# Substitutions in a nanobody against a Megasphaera DUF2508 protein

A tryptophan, with its broad indole ring, stands out on the helical surface of this target, a DUF2508 family protein from Megasphaera. Around it lie aliphatic and charged side chains, and the binder facing them is a nanobody (VHH). Nothing here rests on binding measurements: every structure and every effect is a prediction.

Target sequence: MKDYIIRMQDERAKLETKWDKLIKYVGEHYDNLDGTEIYLMQQQIKCMEKYIMFLNARIDHAKLKEK

Starting nanobody: QVQLVESGGGLVQPGGSLRLSCAASGFPFEKSTRLLMGWFRQAPGQGLEAVAAILVRVGLTYYADSVKGRFTISRDNSKNTLYLQMNSLRAEDTAVYYCAAGRYYPAFSPSEMEYWGQGTLVTVSS

Residues are numbered sequentially along each chain, not by an antibody scheme.

In the starting model, Arg34 of the binder's CDR1 lies against target Trp19 and forms a salt bridge with Asp20. CDR2, from Arg57 to Tyr62, runs across target Ile23, Val26, Gly27, Gln42, Ile45, Lys46 and Glu49. In CDR3, Tyr104 and Pro106 both meet target Trp19. Each design is made from the running best and compared with it, beginning with this nanobody.

## Thr33 to Trp, Arg34 to Glu, Leu55 to Met, Val58 to Gln

How does the nanobody fare with these substitutions in CDR1 and CDR2?

It is a far poorer predicted binder, with no reliable pose. Glutamate replaces the arginine paired with target Asp20 and may repel that residue. Glutamine puts a polar amide where Val58 rests on target Ile23 and Val26. Both are plausible liabilities, though neither is isolated.

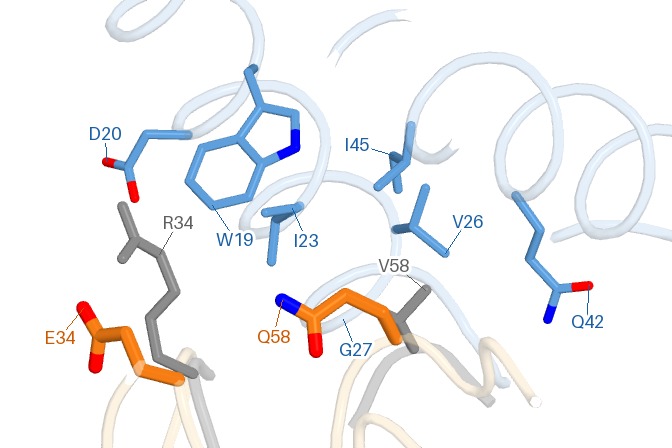
Val58 to Gln and Arg34 to Glu, overlaid on the earlier pose, with old side chains gray, new ones orange and target residues, including Trp19, Asp20 and Ile23, blue. Throughout, dashed lines are the polar contacts of just the one model drawn; the text counts only contacts that most of the models share.

## Arg57 to Lys

What follows from exchanging one basic side chain for another in CDR2?

The modelled interaction gets stronger, and Lys57 is carried forward. Arginine lies against target Gly27 and hydrogen-bonds to its backbone. Lysine keeps the packing without the bond, while binder Thr33 gains contact with target Lys24. The smaller side chain may let the neighboring loop settle closer.

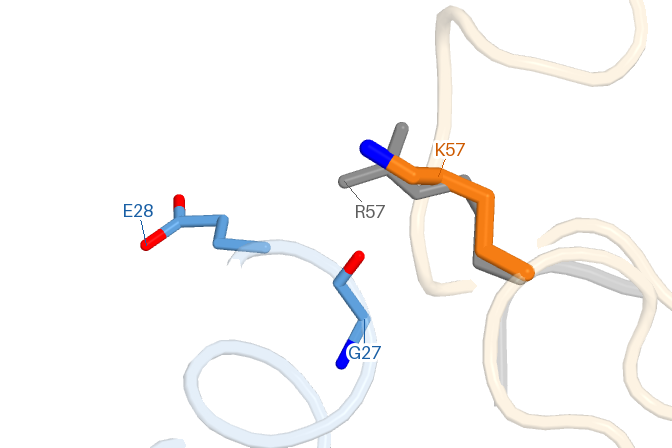
Arg57 to Lys beside target Gly27 and Glu28.

## Lys57 to Ser, Leu60 to Ile, Thr61 to Val, Tyr104 to Glu

What happens when three CDR2 substitutions accompany a new acid in CDR3?

The calculation strongly disfavors the design and cannot place it with confidence. Binder Tyr104 covers target Trp19 and Ile23 and hydrogen-bonds to Glu49, so glutamate here could bring two negative charges together. Shortening Lys57 and moving the branch of Leu60 may also disturb CDR2 packing.

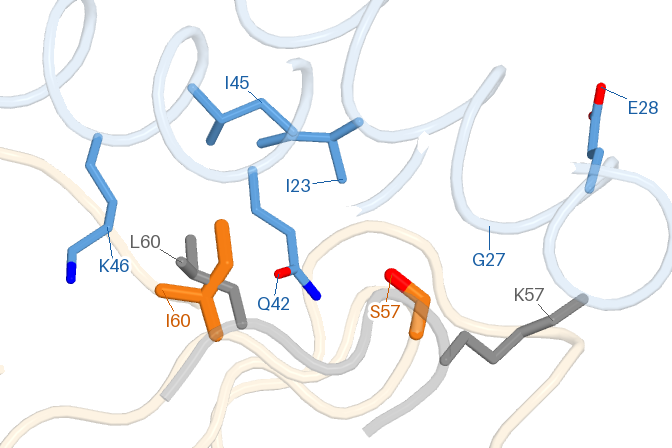
Leu60 to Ile and Lys57 to Ser, with target Gly27, Gln42, Ile45 and Lys46.

## Arg34 to Lys, Leu55 to Phe, Leu60 to Asn, Tyr62 to Asn

Does this set, with two asparagines in CDR2, help or hurt?

It is predicted to be highly deleterious, leaving no dependable pose. In the running best, Leu60 sits against target Gln42, Ile45 and Lys46, and Tyr62 against target Lys46 and Glu49. Small, polar asparagines probably cover this surface poorly, although the other substitutions may share the blame.

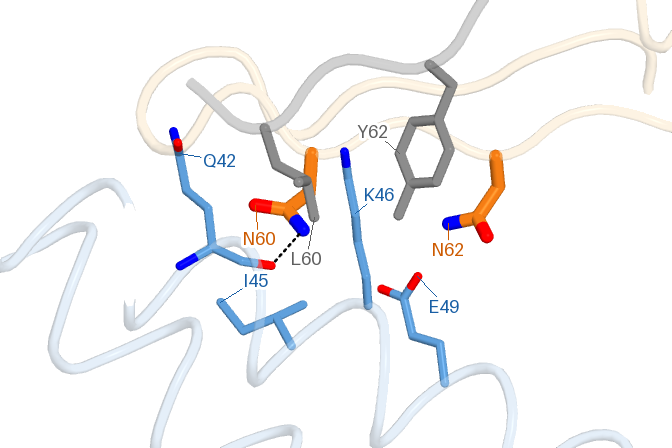
Leu60 to Asn and Tyr62 to Asn, with target Gln42, Ile45, Lys46 and Glu49.

## Leu55 to Tyr, Gly59 to Leu, Tyr62 to Ile, Pro106 to Thr

What comes of reshaping CDR2 while replacing a CDR3 proline?

The modelled interaction gets much weaker, and its geometry is uncertain. Isoleucine cannot reproduce the hydrogen bond from Tyr62 to target Glu49, and threonine lacks the proline ring that meets target Trp19 and Ile52. Replacing Gly59, whose backbone bonds to target Gln42, might also strain the loop.

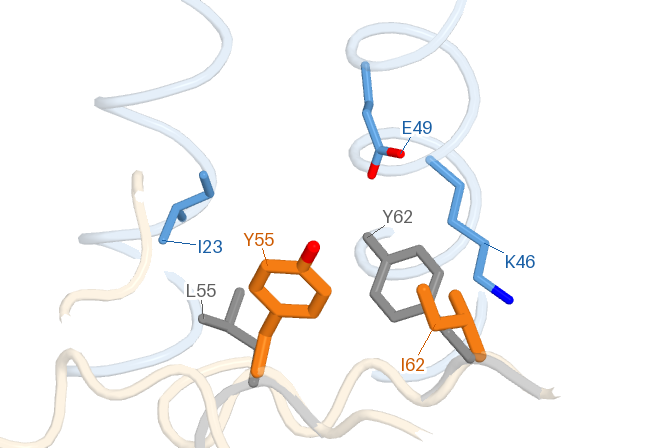
Tyr62 to Ile and Leu55 to Tyr, overlaid on the earlier pose near target Ile23, Lys46 and Glu49.

## Leu55 to Val, Gly59 to Glu, Tyr62 to Gln

How do these substitutions, all within CDR2, compare with the running best?

They give a much poorer predicted binder with no settled pose. Binder Leu55 only grazes target Ile23, so the other positions are likelier causes. Glutamate restricts the backbone that bonds to target Gln42, and glutamine, though able to hydrogen-bond, offers no ring to lay against target Lys46.

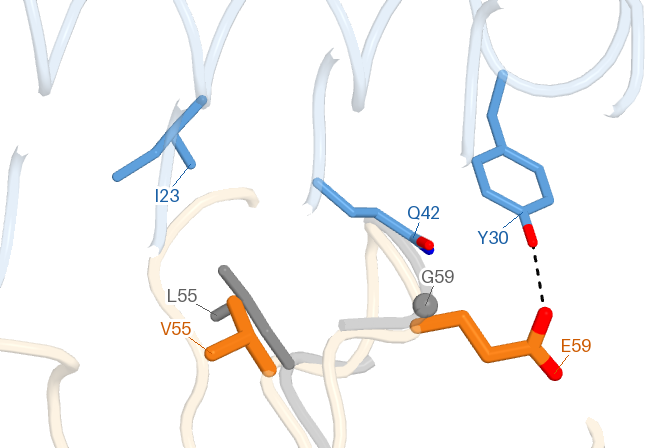
Gly59 to Glu and Leu55 to Val, with target Ile23, Tyr30 and Gln42.

## Met37 to Val

What does a shorter, branched side chain do at the end of CDR1?

It is predicted to be neutral, and the running best keeps Met37. Neither methionine nor valine makes a lasting contact with the target, which fits the lack of effect.

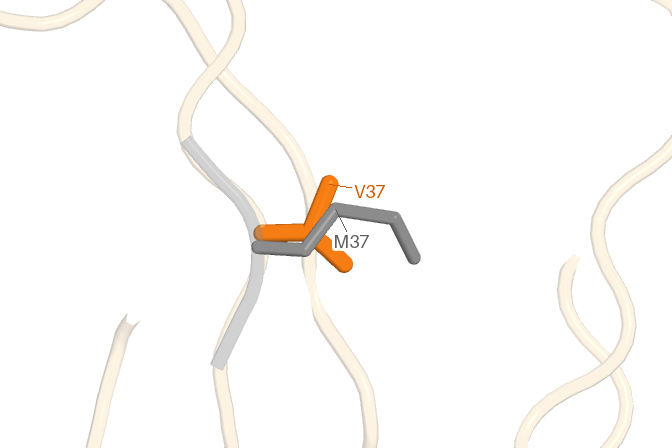
Met37 to Val, with no target residue near enough to be drawn.

## Thr33 to Tyr, Arg34 to Tyr, Thr61 to Ser, Tyr62 to His

What is the effect of two tyrosines in CDR1 and two smaller residues in CDR2?

The design is heavily disfavored by the calculation, and its contacts cannot be assigned. Tyrosine at 34 cannot keep the salt bridge to target Asp20, and a ring at 33 may crowd target Lys24 and Gly27, which threonine already touches. Histidine at 62 may fall short of target Glu49.

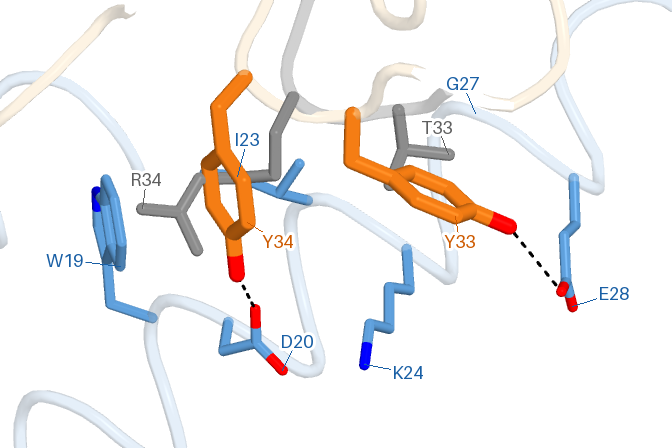
Thr33 to Tyr and Arg34 to Tyr, with target Trp19, Asp20, Lys24 and Gly27.

## Leu55 to Tyr, Tyr104 to Lys, Tyr105 to Met, Pro106 to Thr

How does rewriting three consecutive CDR3 residues, along with one in CDR2, turn out?

Predicted binding is far poorer, and no convincing pose emerges. Binder Tyr104 and Pro106 both press on target Trp19, while Tyr105 brushes it. Losing all three rings may leave the indole poorly covered, and tyrosine at 55 could be too bulky beside target Ile23.

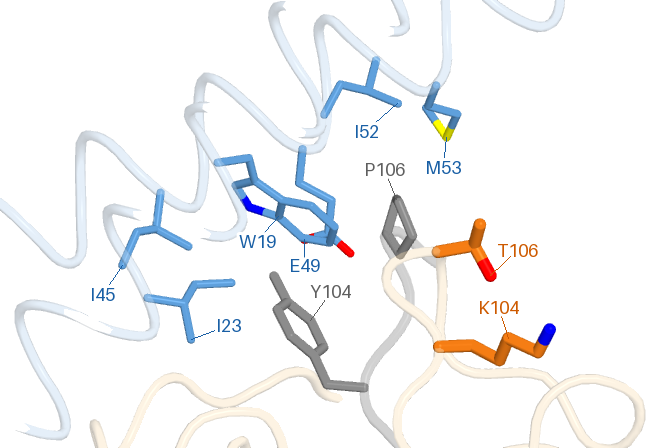
Pro106 to Thr and Tyr104 to Lys, with target Trp19, Ile23, Glu49 and Ile52.

## Thr33 to Ala, Tyr104 to Ala, Tyr105 to Lys, Phe108 to Ile

What happens when CDR3 exchanges three aromatic residues and CDR1 takes an alanine?

The calculation favors this design, which becomes the running best. Where Thr33 touches target Lys24 and Gly27, Ala33 meets Ile23 and Lys24, and binder Leu55 now packs against Ile23 too. Ala104 gives up tyrosine's packing and its hydrogen bond to target Glu49, merely skimming Trp19. Binder position 105 remains marginal, and 108 stays out of steady contact.

Smaller side chains may allow a closer fit around target Ile23, but this design alone cannot credit any one substitution.

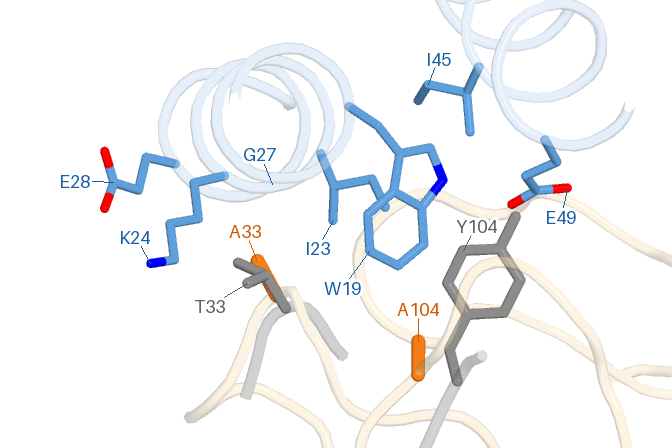
Thr33 to Ala and Tyr104 to Ala, with target Trp19, Ile23, Lys24 and Glu49.

## Arg34 to Ile, Tyr62 to Gly, Lys105 to Arg

Where does one substitution in each CDR lead?

The modelled interaction becomes far weaker, without a trustworthy pose. Isoleucine has no charge to offer target Asp20, and glycine removes the side chain that engages target Lys46 and Glu49. These losses probably outweigh the conservative exchange at binder 105, which hardly reaches target Trp19.

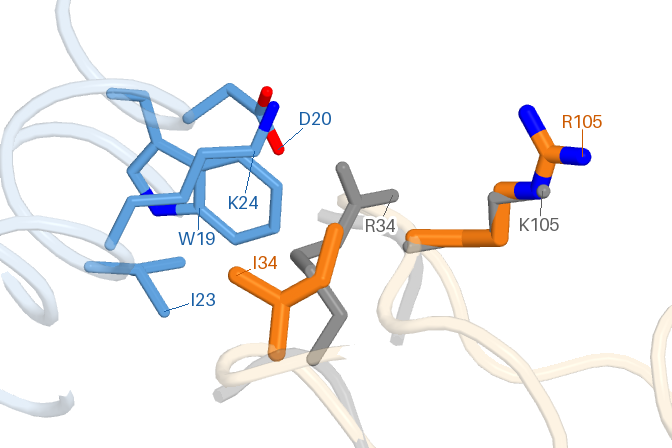
Arg34 to Ile and Lys105 to Arg, with target Trp19, Asp20, Ile23 and Lys24.

## Leu55 to Met, Val58 to Asp, Leu60 to Ser, Lys105 to Tyr

How does a more polar CDR2 fare alongside the return of Tyr105?

The combination is predicted to be severely deleterious, and its placement is unresolved. Binder Leu55, Val58 and Leu60 together cover target Ile23, Val26 and Ile45. Burying aspartate against that nonpolar patch is likely to be costly, and serine would fill little of leucine's space.

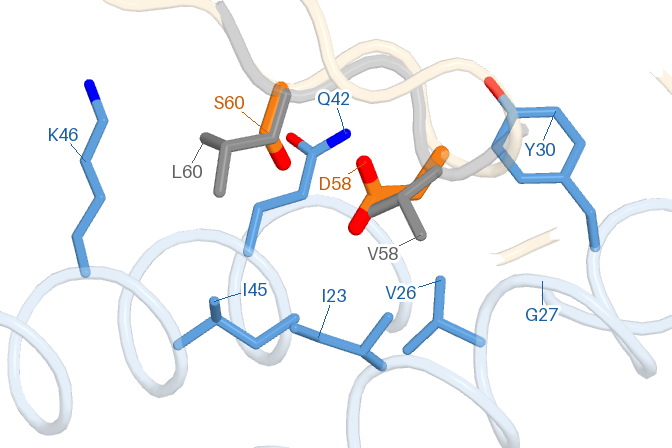
Val58 to Asp and Leu60 to Ser, overlaid on the earlier pose near target Ile23, Val26, Gln42 and Ile45.

## Arg34 to Tyr, Gly59 to Asn, Leu60 to Glu, Pro106 to Gln

What does the calculation make of these changes across all three loops?

It strongly disfavors them and finds no clear pose. The design loses its charged partner for target Asp20, puts an acid where leucine meets target Ile45, and removes the proline lying on target Trp19, Glu49 and Ile52. Any of these could contribute.

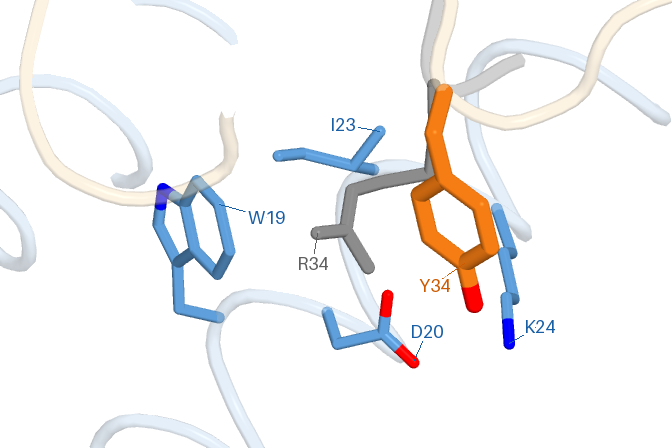
Arg34 to Tyr, overlaid on the earlier pose near target Trp19, Asp20, Ile23 and Lys24.

## Val58 to Tyr, Gly59 to Ala, Tyr62 to Val

What if valine and tyrosine trade places in CDR2 while glycine gains a methyl group?

The result is a much poorer predicted binder of uncertain orientation. Tyrosine may be too large for valine's place on target Ile23 and Val26, while valine at 62 cannot hydrogen-bond to target Glu49. Binder Gly59 now only brushes target Gln42, but could still matter for loop shape.

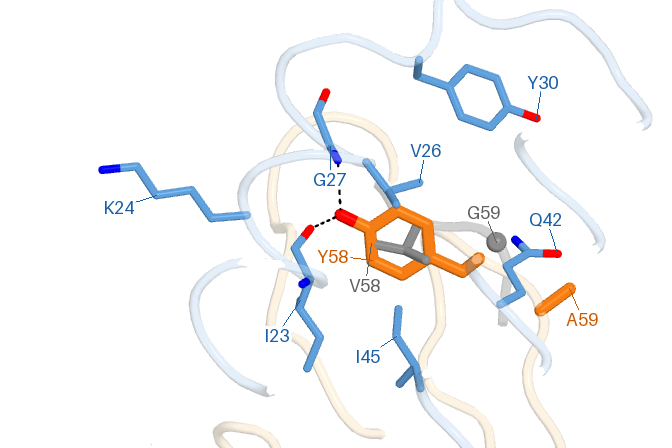
Val58 to Tyr and Gly59 to Ala, with target Ile23, Val26, Tyr30 and Gln42.

## Ser32 to Asp, Arg34 to Lys, Val56 to Pro

What follows from an aspartate and a lysine in CDR1, plus a proline in CDR2?

Together they are predicted to be neutral and are not carried forward. Like arginine, Lys34 lies on target Trp19 and Ile23 and forms the salt bridge with Asp20, suggesting that either long, basic residue serves. Binder positions 32 and 56 make no persistent contact before or after, and Leu55 loses its packing on target Ile23.

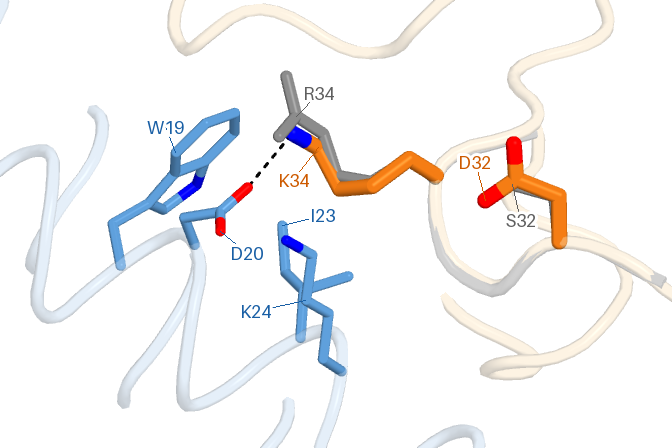
Arg34 to Lys and Ser32 to Asp, with target Trp19, Asp20, Ile23 and Lys24.

## Leu60 to His, Tyr62 to His, Lys105 to Asn, Pro106 to Tyr

How do two CDR2 histidines and two CDR3 substitutions affect the design?

The modelled interaction weakens sharply, and no pose is credible. Histidine is more polar than the leucine on target Ile45 and shorter than the tyrosine reaching target Glu49. Tyrosine at 106 replaces a compact, rigid contact with target Trp19 and Ile52 and may not fit there.

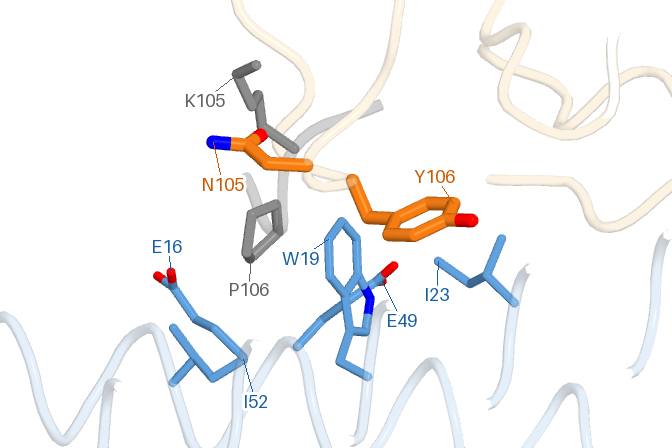
Pro106 to Tyr and Lys105 to Asn, overlaid on the earlier pose near target Glu16, Trp19, Glu49 and Ile52.

## Tyr62 to Asp

What does an aspartate do on its own at this CDR2 position?

It is predicted to be strongly deleterious. Tyrosine rests against target Lys46 and Glu49 and hydrogen-bonds to the latter, whereas aspartate holds no steady contact. The backbone bond from binder Thr61 to target Lys46 also disappears, as does the packing of binder Arg34 on target Ile23.

An acid might seem a natural partner for Lys46, but it lacks the ring's reach and may be repelled by Glu49. Losing Tyr62 could therefore have contributed to the earlier results in which it is replaced.

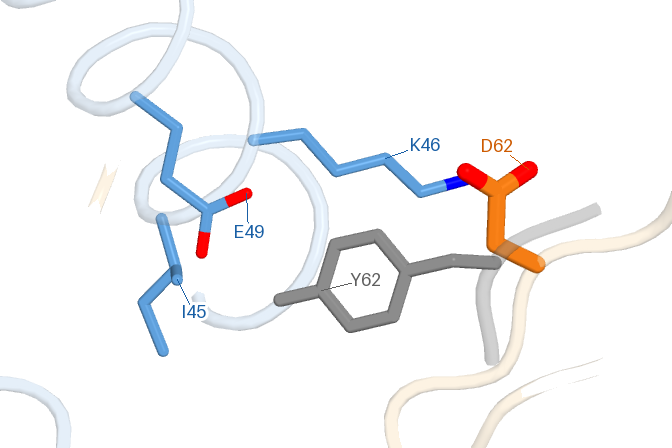
Tyr62 to Asp, with target Ile45, Lys46 and Glu49.

## Arg34 to Lys, Arg103 to Glu, Glu112 to Asp

What comes of a CDR3 charge reversal combined with two conservative exchanges?

This is a better predicted binder, and all three substitutions enter the running best. Lys34 preserves the contacts with target Trp19, Asp20 and Ile23, and binder position 112 has no steady contact either way. Arg103 holds a positive charge near target Lys24, which Glu103 removes without forming a stable contact of its own. Relief of repulsion is the likeliest explanation, although that substitution is not tested alone.

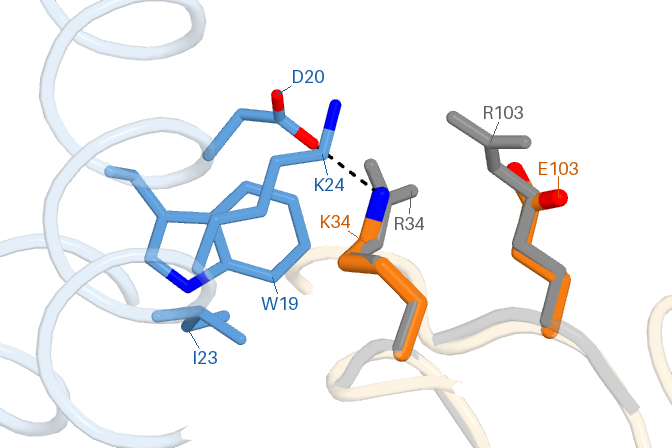
Arg34 to Lys and Arg103 to Glu, with target Trp19, Asp20, Ile23 and Lys24.

## Ala104 to Tyr

What happens when the original tyrosine returns to this CDR3 position?

The design is disfavored by the calculation, so Ala104 stays. Alanine scarcely meets target Trp19, while tyrosine contacts Trp19, Ile23, Ile45 and Glu49 and hydrogen-bonds to Glu49. Binder Ala107 also gains a backbone bond to target Glu49 and contact with Met53. In exchange, binder Leu55 loses its packing on target Ile23, and Pro106 its packing on target Glu16.

The contacts alone do not explain the outcome. Perhaps the ring shifts the loops away from a better overall fit.

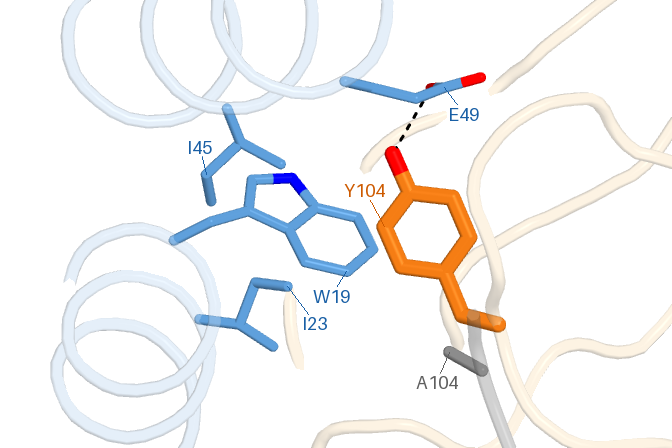
Ala104 to Tyr, with target Trp19, Ile23, Ile45 and Glu49.

## The resulting nanobody

The overall best design carries Thr33 to Ala, Arg34 to Lys, Arg57 to Lys, Arg103 to Glu, Tyr104 to Ala, Tyr105 to Lys, Phe108 to Ile and Glu112 to Asp. It is a far better predicted binder than the starting nanobody, with moderate confidence in its modelled interface.

Its sequence: QVQLVESGGGLVQPGGSLRLSCAASGFPFEKSAKLLMGWFRQAPGQGLEAVAAILVKVGLTYYADSVKGRFTISRDNSKNTLYLQMNSLRAEDTAVYYCAAGEAKPAISPSDMEYWGQGTLVTVSS

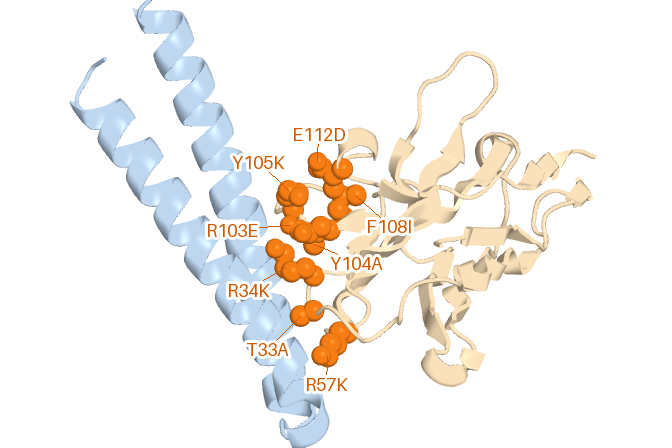
The whole final complex, with the target pale blue, the binder pale orange and side chains that differ from the start as orange spheres.

## What this target wants from a binder

The predictions favor a CDR2 that covers the target's nonpolar patch with aliphatic side chains: Leu55 and Val58 on target Ile23, Val58 also on Val26, and Leu60 among target Gln42, Ile45 and Lys46. Backbone hydrogen bonds link binder Val58 and Thr61 to target Gln42 and Lys46, respectively. Single substitutions support tyrosine over aspartate at binder 62, facing target Lys46 and Glu49, and lysine over arginine at 57, against target Gly27.

Around target Trp19, the favored designs keep Pro106 and a long, basic residue at binder 34, either lysine or arginine, that also pairs with target Asp20. Alanine suits binder 33 and, in the final setting, is preferred to tyrosine at 104 despite touching less of the target.

The predictions argue against replacing Tyr62. More tentatively, because these substitutions come in groups, they also discourage polar or bulky residues at binder 58 and 60, loss of the positive charge at 34, replacement of Gly59 or Pro106, and a positive charge at 103 beside target Lys24.